# Fitting a minibinder to a MarR-type helix-turn-helix domain

How does a small protein grip a surface where oily side chains sit among charged and polar ones? Covering the hydrophobic groups is favorable, but polar groups that lose their water need new partners. Our target, an HTH marR-type domain-containing protein, poses this problem to a helical binder of 65 residues.

Target sequence: MSIKNEAEDRAAQIIHTMRRLATRTVLFHQAAAQSLGLFPTDLKSADLLNELGPLTAGELSEKTGLSSGAVTALIDRLEKAGYAKREKDPKDKRRVIIVPLTAGKSQVKELFRSLSTSTKELTNEYKPEELDLIIQFITEAADIMEQELQLLKSKL

Starting binder: SDFEDEFTPFEQAFYRVFRRYLDEYRETGDPAALFGARMLLAAAANGEVPPRLYYRMKEEFEDAL

The two are predicted to dock like this:
């Protein structure tokens, strides 16, 4: 048995384990979205709104690629779930802006509370040096995924 | 039900999330919803669920196109 064969086996195991984690992450997030009366893609739109800050419906339509009717429905669902609110733009009262709200984040936080606690307890089973290595690997893996996502989008 | 007897709770959750993406796509036409369903179908093809569930999902995905 060669060192090269062991490295290849370990790489395959890591790839399999990462896919397994990714699938379960999606399922958990979608169960959370369902409990809030959201469509599967609504949490992604809420995250975008939080990242970019207040937007008009037209800007949100542009960023999400949704039609004006679909964006209106999205905003309605986000407002009902406490993720967003329509307000008049303080810089131009003729404009309506969509403002992200913290209240929806609190409801999501409650849904994730047990997961966060269990994850923190898991980290207690590792030495600081081991946790640093795990953090480094996961960070690099996430960067690879983001790069591969951008490459995939350029081909579509 | 037959579905609950045939599949584990994980497999049931997997399938239900796939259905939620397809149902959103059917209602809105949003390509992001179709992409979400496609990613779960790919995971199913890679063995996250038994072949009999994969083939059911594959058929339903193709019917939604």
């Amino acid at each position: 048995m060669s060192i090269k064969n062991e490295a290849e086996d370990r790489a395959a195991q890591i790839i399999h384990t990462m896919r397994r984690l990714a699938t379960r992450t999606v399922l958990f997030h979608q169960a959370a979205a369902q409990s809030l009366g959201l469509f599967p893609t609504d949490l992604k739109s809420a995250d975008l709104l939080n990242e970019l800050g207040p937007l008009t419906a037209g800007e949100l339509s542009e960023k999400t690629g949704l039609s004006s009717g679909a964006v209106t429905a999205l905003i309605d669902r986000l407002e009902k779930a406490g993720y967003a609110k329509r307000e008049k733009d303080p810089k131009d009262k003729r404009r309506v802006i969509i403002v992200p709200l913290t209240a929806g984040k609190s409801q999501v936080k409650e849904l994730f509370r047990s997961l966060s606690t269990s994850t923190k307890e898991l980290t207690n089973e590792y030495k600081p040096e081991e946790l640093d290595l795990i953090i480094q690997f996961i960070t690099e893996a996430a960067d690879i995924m983001e790069q591969e996502l951008q490459l995939l989008k350029s081909k579509l | 039900s037959d579905f609950e007897d045939e599949f584990t709770p994980f497999e049931q959750a997997f399938y239900r999330v796939f259905r939620r993406y397809l149902d959103e796509y059917r209602e809105t036409g949003d390509p992001a919803a179709l992409f979400g369903a496609r990613m779960l179908l790919a995971a199913a093809a890679n063995g996250e669920v038994p072949p009999r569930l994969y083939y059911r999902m594959k058929e339903e995905f193709e019917d939604a196109l």

All structures and binding effects here are model predictions, and experiments could show otherwise. Each design is compared with the working design, meaning the best one so far.

## Helix 3 and the middle of helix 2

Should we prioritize M39F/N46D when choosing which binders to make?

Prediction: Yes, binding rises, and this becomes the working design. On binder helix 3, Met39 has no lasting contact, whereas Phe39 lies against target Ala22, Thr23 and Val26. Binder Asp46 only brushes target His16 and Arg19, and binder Glu48 stops resting on target Thr23. A rigid ring covering nonpolar surface is a plausible source of the gain, but neither mutation is tested alone.

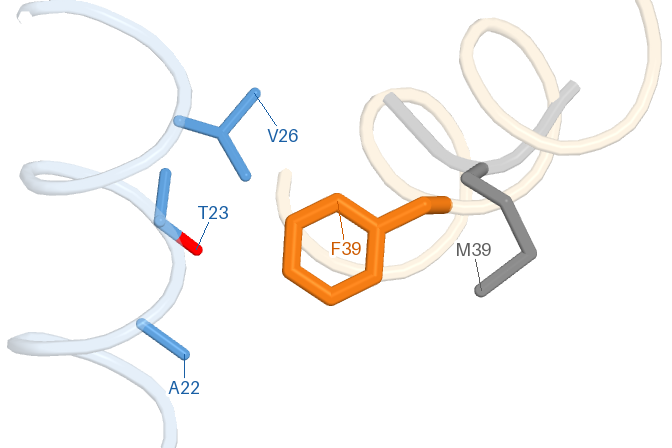
M39F beside target Ala22, Thr23 and Val26, with the old side chain gray, the new one orange and target residues blue. The close-ups each come from a single predicted structure, whose polar contacts are dashed; a bond that most other predictions lack is treated as absent in the text.

If E6R/R20G is made, is the result a stronger or weaker binder?

Prediction: Much weaker. Binder Glu6 makes no steady contact, but binder Arg20, on helix 2, lies along target Gln34 and Pro40 and hydrogen-bonds to the backbone of Leu38. Glycine has no side chain for either job and tends to loosen helices. That may explain the loss, though the variant cannot be placed reliably on the target.

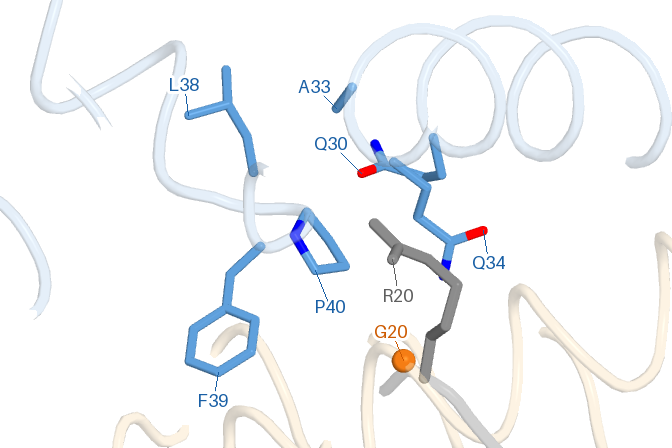
R20G near target Gln34, Leu38 and Pro40.

## The loop after helix 2

Does the D30N/K58R variant retain less affinity than the working design?

Prediction: No, it holds more, and both mutations carry forward. In the binder's loop, Asn30 keeps the aspartate's contact with target Leu66 and adds a hydrogen bond to target Thr41. A neutral amide can donate hydrogen bonds and costs less to bury than a carboxylate, which may suit this spot. Binder position 58, on helix 4, has no stable contact either way, although its contribution cannot be excluded.

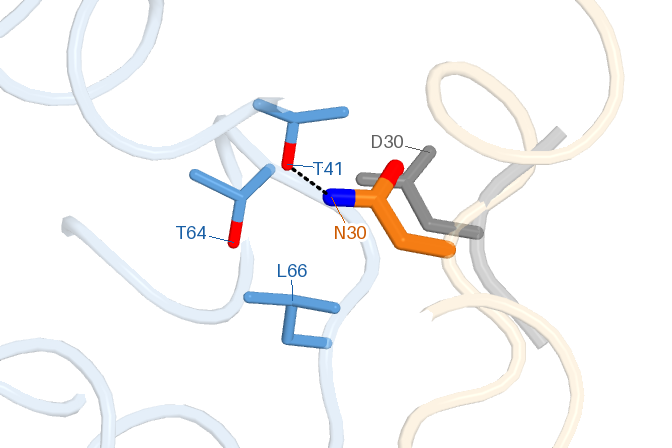
D30N with target Thr41, Thr64 and Leu66.

## Along helix 2

Which label fits R20G/R26E: beneficial, detrimental or neutral?

Prediction: Detrimental. Binder Gly20 only grazes target Gln34 and Pro40, and the bond to Leu38 is gone. Binder Tyr21 also loses its hydrogen bond to target Gln30, and binder Ala32 its contact with target Thr41. A new backbone hydrogen bond between binder Arg16 and target Gln34 apparently cannot compensate. Binder position 26 does not engage the target before or after.

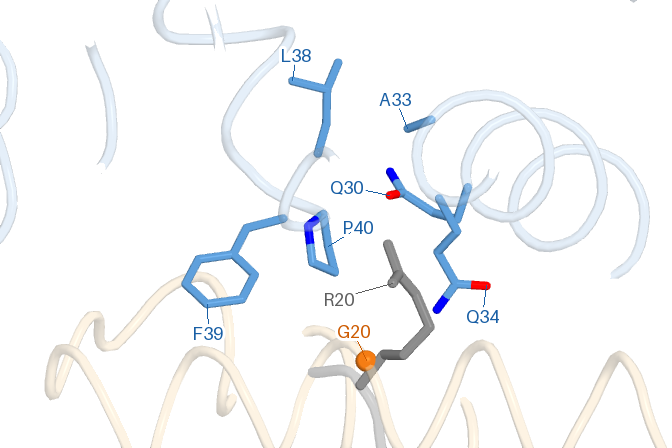
R20G with target Gln30, Gln34, Leu38 and Pro40.

Is binding impaired by E6R/R20G now that the working design carries Asn30 and Arg58?

Prediction: Yes, severely. This time the complex can be modelled, and it shows the same lost and gained contacts as R20G/R26E. Arg6, on binder helix 1, finds no steady partner, so the contacts do not explain why this pair fares worse. The shared glycine is the likeliest common liability.

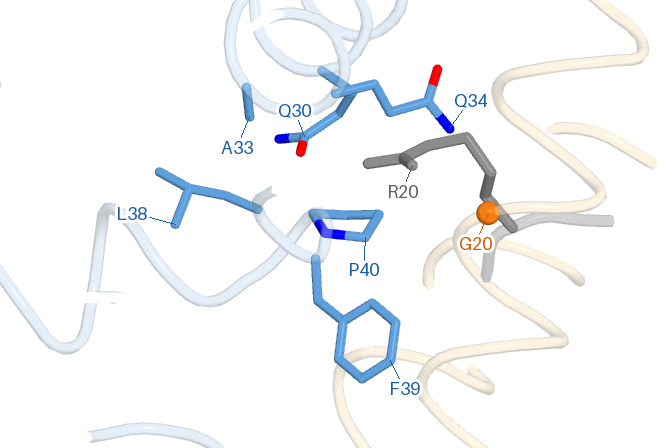
R20G facing the target's Gln34 and its loop residues Leu38, Phe39 and Pro40.

What consequence does F14L have for binding?

Prediction: Binding becomes stronger, and Leu14 joins the working design. Binder Phe14 presses against target Thr23 and Leu27, which the smaller leucine hardly reaches. Elsewhere, however, binder Ala43 settles onto target Thr23, and binder Glu48 gains a salt bridge to target Arg20. Here a single mutation earns the credit, perhaps because removing bulk lets neighboring parts of the binder seat more closely.

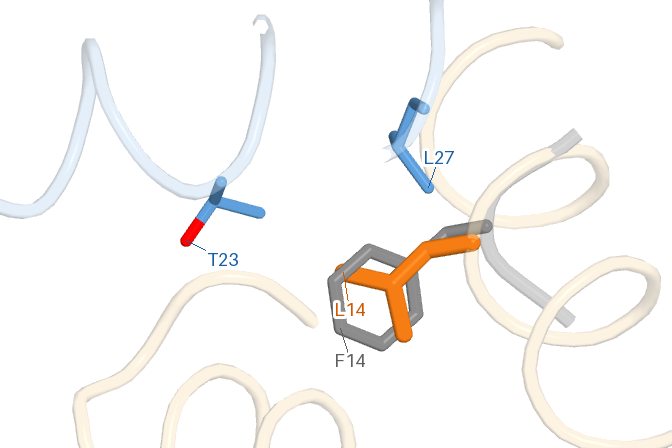
F14L beside target Thr23 and Leu27.

Does E24V/A32N deserve priority among the binders we might make?

Prediction: No, binding falls sharply. Binder Glu24 rests against target Phe39, Pro40 and Thr41, hydrogen-bonding to the threonine's backbone and side chain. Valine keeps the contacts with Phe39 and Pro40 but cannot form those bonds. On binder helix 3, Asn32 only skims target Thr41, where alanine sits snugly. Binder Arg20 and Tyr21 also lose their hydrogen bonds, suggesting that the disturbance spreads along helix 2.

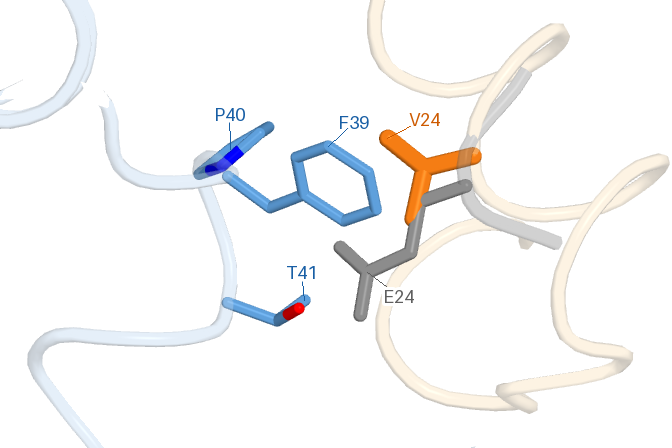
E24V with target Phe39, Pro40 and Thr41.

Would you call the F10A/A13V design a stronger or weaker binder?

Prediction: Weaker. Early in binder helix 2, Phe10 covers target Arg24 and Leu27, and alanine gives up that coverage. Binder Val13 reaches target Leu27 better than Ala13 does, but the salt bridge from binder Glu48 to target Arg20 disappears. A little extra bulk one turn along seems a poor substitute for the ring.

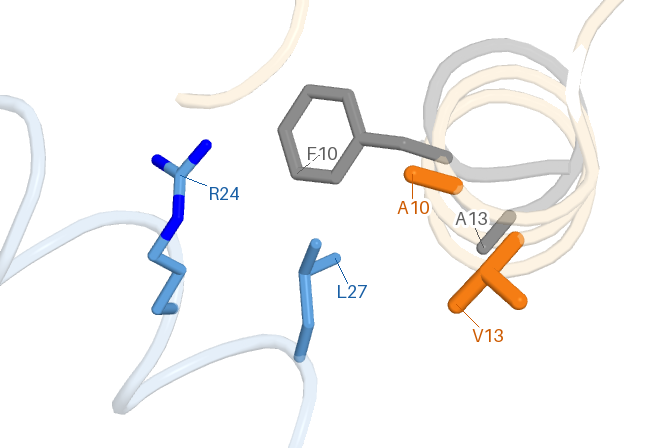
F10A and A13V near target Arg24 and Leu27.

Does F10W/E24F leave the binder with less affinity than the working design?

Prediction: Yes, far less. No trustworthy bound arrangement emerges, so we reason from the old contacts. Binder Trp10 must fit a larger ring against target Arg24 and Leu27, while binder Phe24 cannot supply the glutamate's hydrogen bonds to target Thr41. Either change, or both, could be responsible.

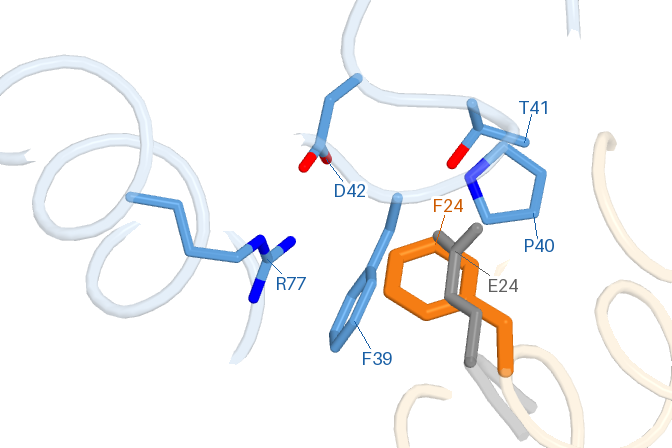
E24F among target Phe39, Pro40, Thr41, Asp42 and Arg77.

## Charged positions and their neighbors

Is F39W/E48Y best labelled beneficial, detrimental or neutral?

Prediction: Strongly detrimental. Binder Trp39 touches the same target residues as the phenylalanine. In a binder loop, Tyr48 gives up the glutamate's salt bridges with target Arg20 and Arg24, instead lying against target Arg19, Arg20 and Thr23 and hydrogen-bonding to the Arg20 backbone. Meanwhile, binder Leu40 and Ala43 lose their hold on target Leu27 and Thr23. The new contacts probably cannot repay the lost charge pairing and poorer fit of helix 3.

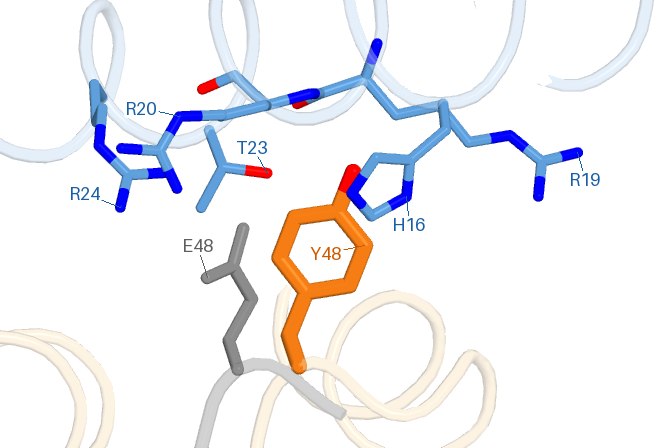
E48Y with target Arg19, Arg20, Thr23 and Arg24.

Does E24K impair binding?

Prediction: Yes, greatly. Binder Glu24 sits close to the like-charged target Asp42, so a positive charge might look attractive. Yet lysine cannot accept hydrogen bonds from target Thr41, and the variant finds no convincing position on the target. This lone mutation suggests that the glutamate's bonds are worth more than relief from nearby repulsion.

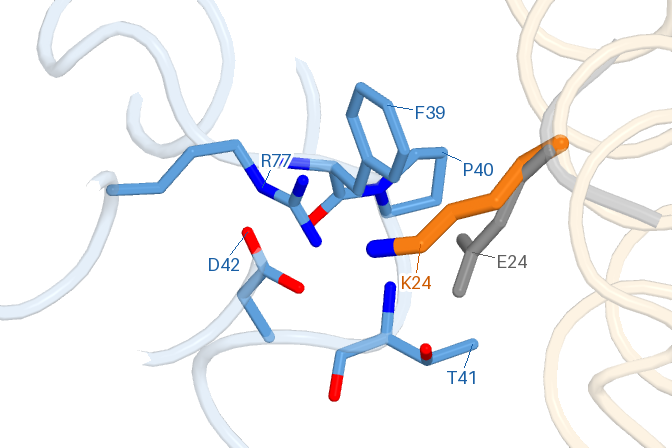
E24K laid onto the earlier design's pose, near target Thr41, Asp42 and Arg77.

What does L14W/E48S do to binding?

Prediction: Binding becomes much weaker. Binder Trp14 restores close contact with target Thr23 and Leu27, but binder Ala43 loses its place on Thr23, consistent with bulk at position 14 propping helix 3 away. Short, neutral Ser48 also abandons the salt bridges to the target's arginines. We cannot divide the loss between these changes.

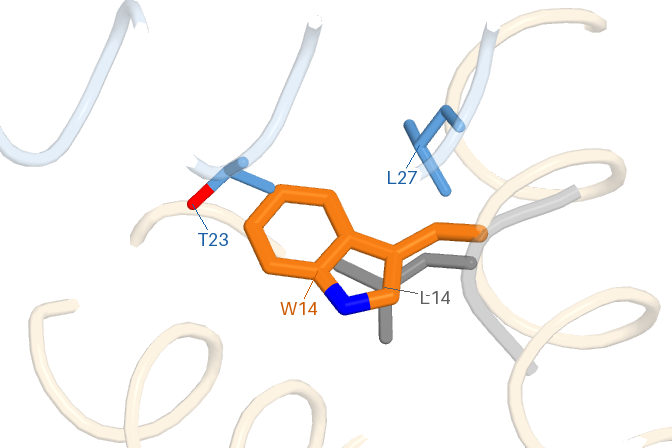
L14W beside target Thr23 and Leu27.

Should R20D/E48D move up our queue of binders to make?

Prediction: No, move it down, because binding drops steeply. Binder Asp20 keeps contact with target Pro40 but loses Gln34 and the bond to the Leu38 backbone. Binder Asp48 preserves its charge yet, one methylene shorter, scarcely reaches target Arg20, Thr23 and Arg24. Binder Leu14 does gain contact with target Leu27. Reach may matter as well as charge, though E48D is not isolated.

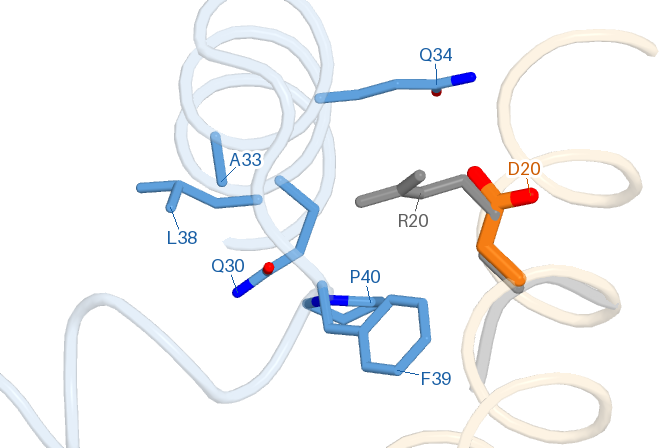
R20D near target Gln34, Leu38 and Pro40.

## The shared face of helices 2 and 3

With Y21L/A32H, do we get a stronger or weaker binder?

Prediction: A far weaker one. Binder Tyr21 lies against target Gln30 and Pro40 and hydrogen-bonds to the glutamine, whereas leucine keeps only the proline contact. Binder His32 merely brushes target Thr41 and Thr64, and binder Arg20 slips off target Pro40. Losing the tyrosine's dual role and crowding an alanine-sized space are both plausible causes.

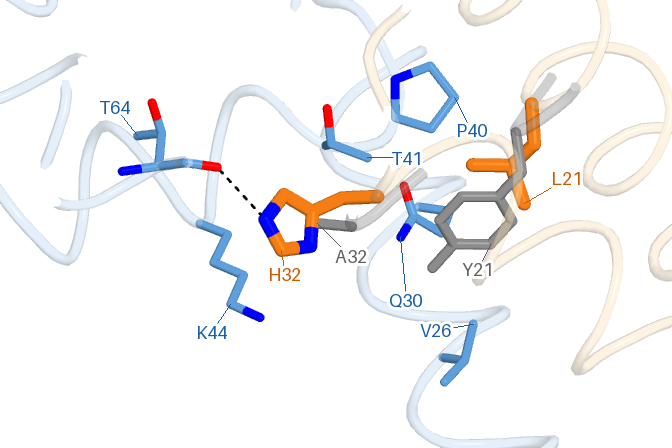
Y21L and A32H with target Gln30, Pro40, Thr41 and Thr64.

Does the V17W/F39W variant hold less affinity than the working design?

Prediction: Yes, much less, and its placement on the target is uncertain. Binder Val17 fits against target Leu27 and Gln30 in the middle of the interface, where an indole may not have room. F39W again appears in an unfavorable pair, but its own effect remains unknown.

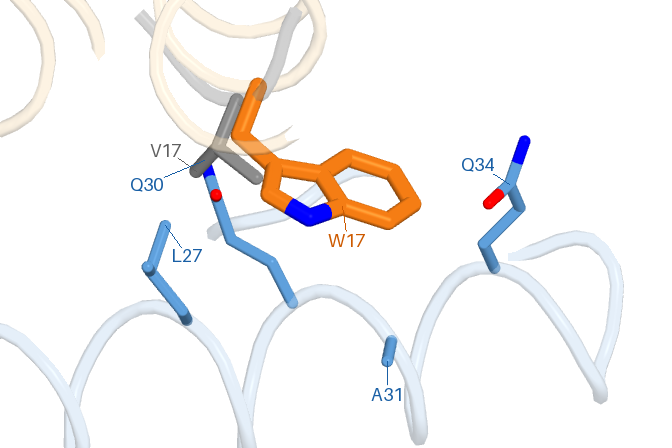
V17W among target Leu27, Gln30, Ala31 and Gln34.

How would you classify E24W/L40M: beneficial, detrimental or neutral?

Prediction: Highly detrimental, with no dependable model of the complex. Tryptophan removes the binder carboxylate that engages target Thr41, while flexible methionine replaces the helix 3 leucine resting on target Leu27. The other replacements of binder Glu24 point toward that position, although L40M may add to the cost.

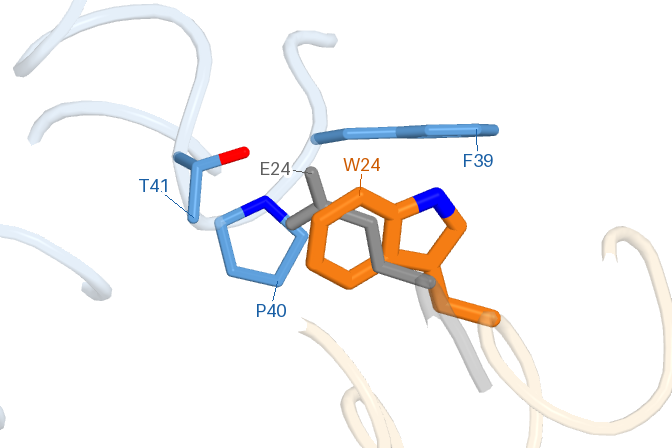
E24W beside target Phe39, Pro40 and Thr41.

## The whole interface

The best design combines M39F/N46D, D30N/K58R and F14L. It is predicted to bind far better than the starting design, with a confidently modelled interface.

Final binder: SDFEDEFTPFEQALYRVFRRYLDEYRETGNPAALFGARFLLAAAADGEVPPRLYYRMREEFEDAL

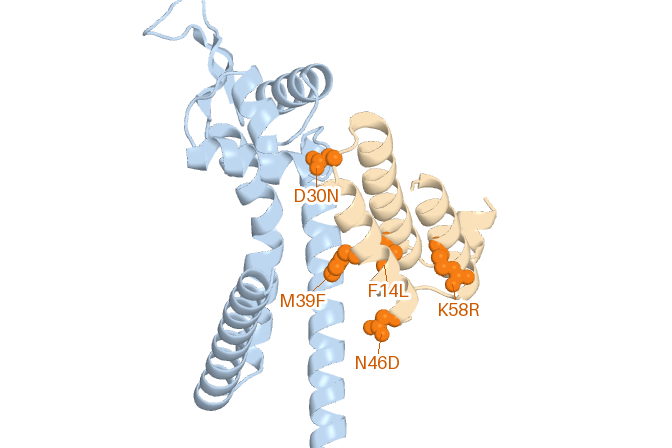
The final complex, with the target pale blue, the binder pale orange and side chains that differ from the start as orange spheres.

So what does this target want? Around its Leu38 to Thr41 stretch, the predictions favor side chains that both pack and hydrogen-bond: binder Arg20 for the Leu38 backbone, and binder Glu24 and Asn30 for Thr41. Binder Tyr21 plays the same double role at target Gln30.

Along the target helix from Ala22 to Leu27, they favor hydrophobic groups of fitting size: phenylalanine at binder positions 10 and 39, leucine at 14 and 40, valine at 17 and alanine at 43. Facing target Arg20 and Arg24, they favor an acid with glutamate's reach at binder position 48.

The predictions argue against replacing binder Glu24, shortening binder Arg20 or Glu48, and adding bulk at binder positions 14, 17 or 32. Only the preferences for Leu14 over phenylalanine and Glu24 over lysine rest on single mutations; the rest are inferred from paired changes and modelled contacts.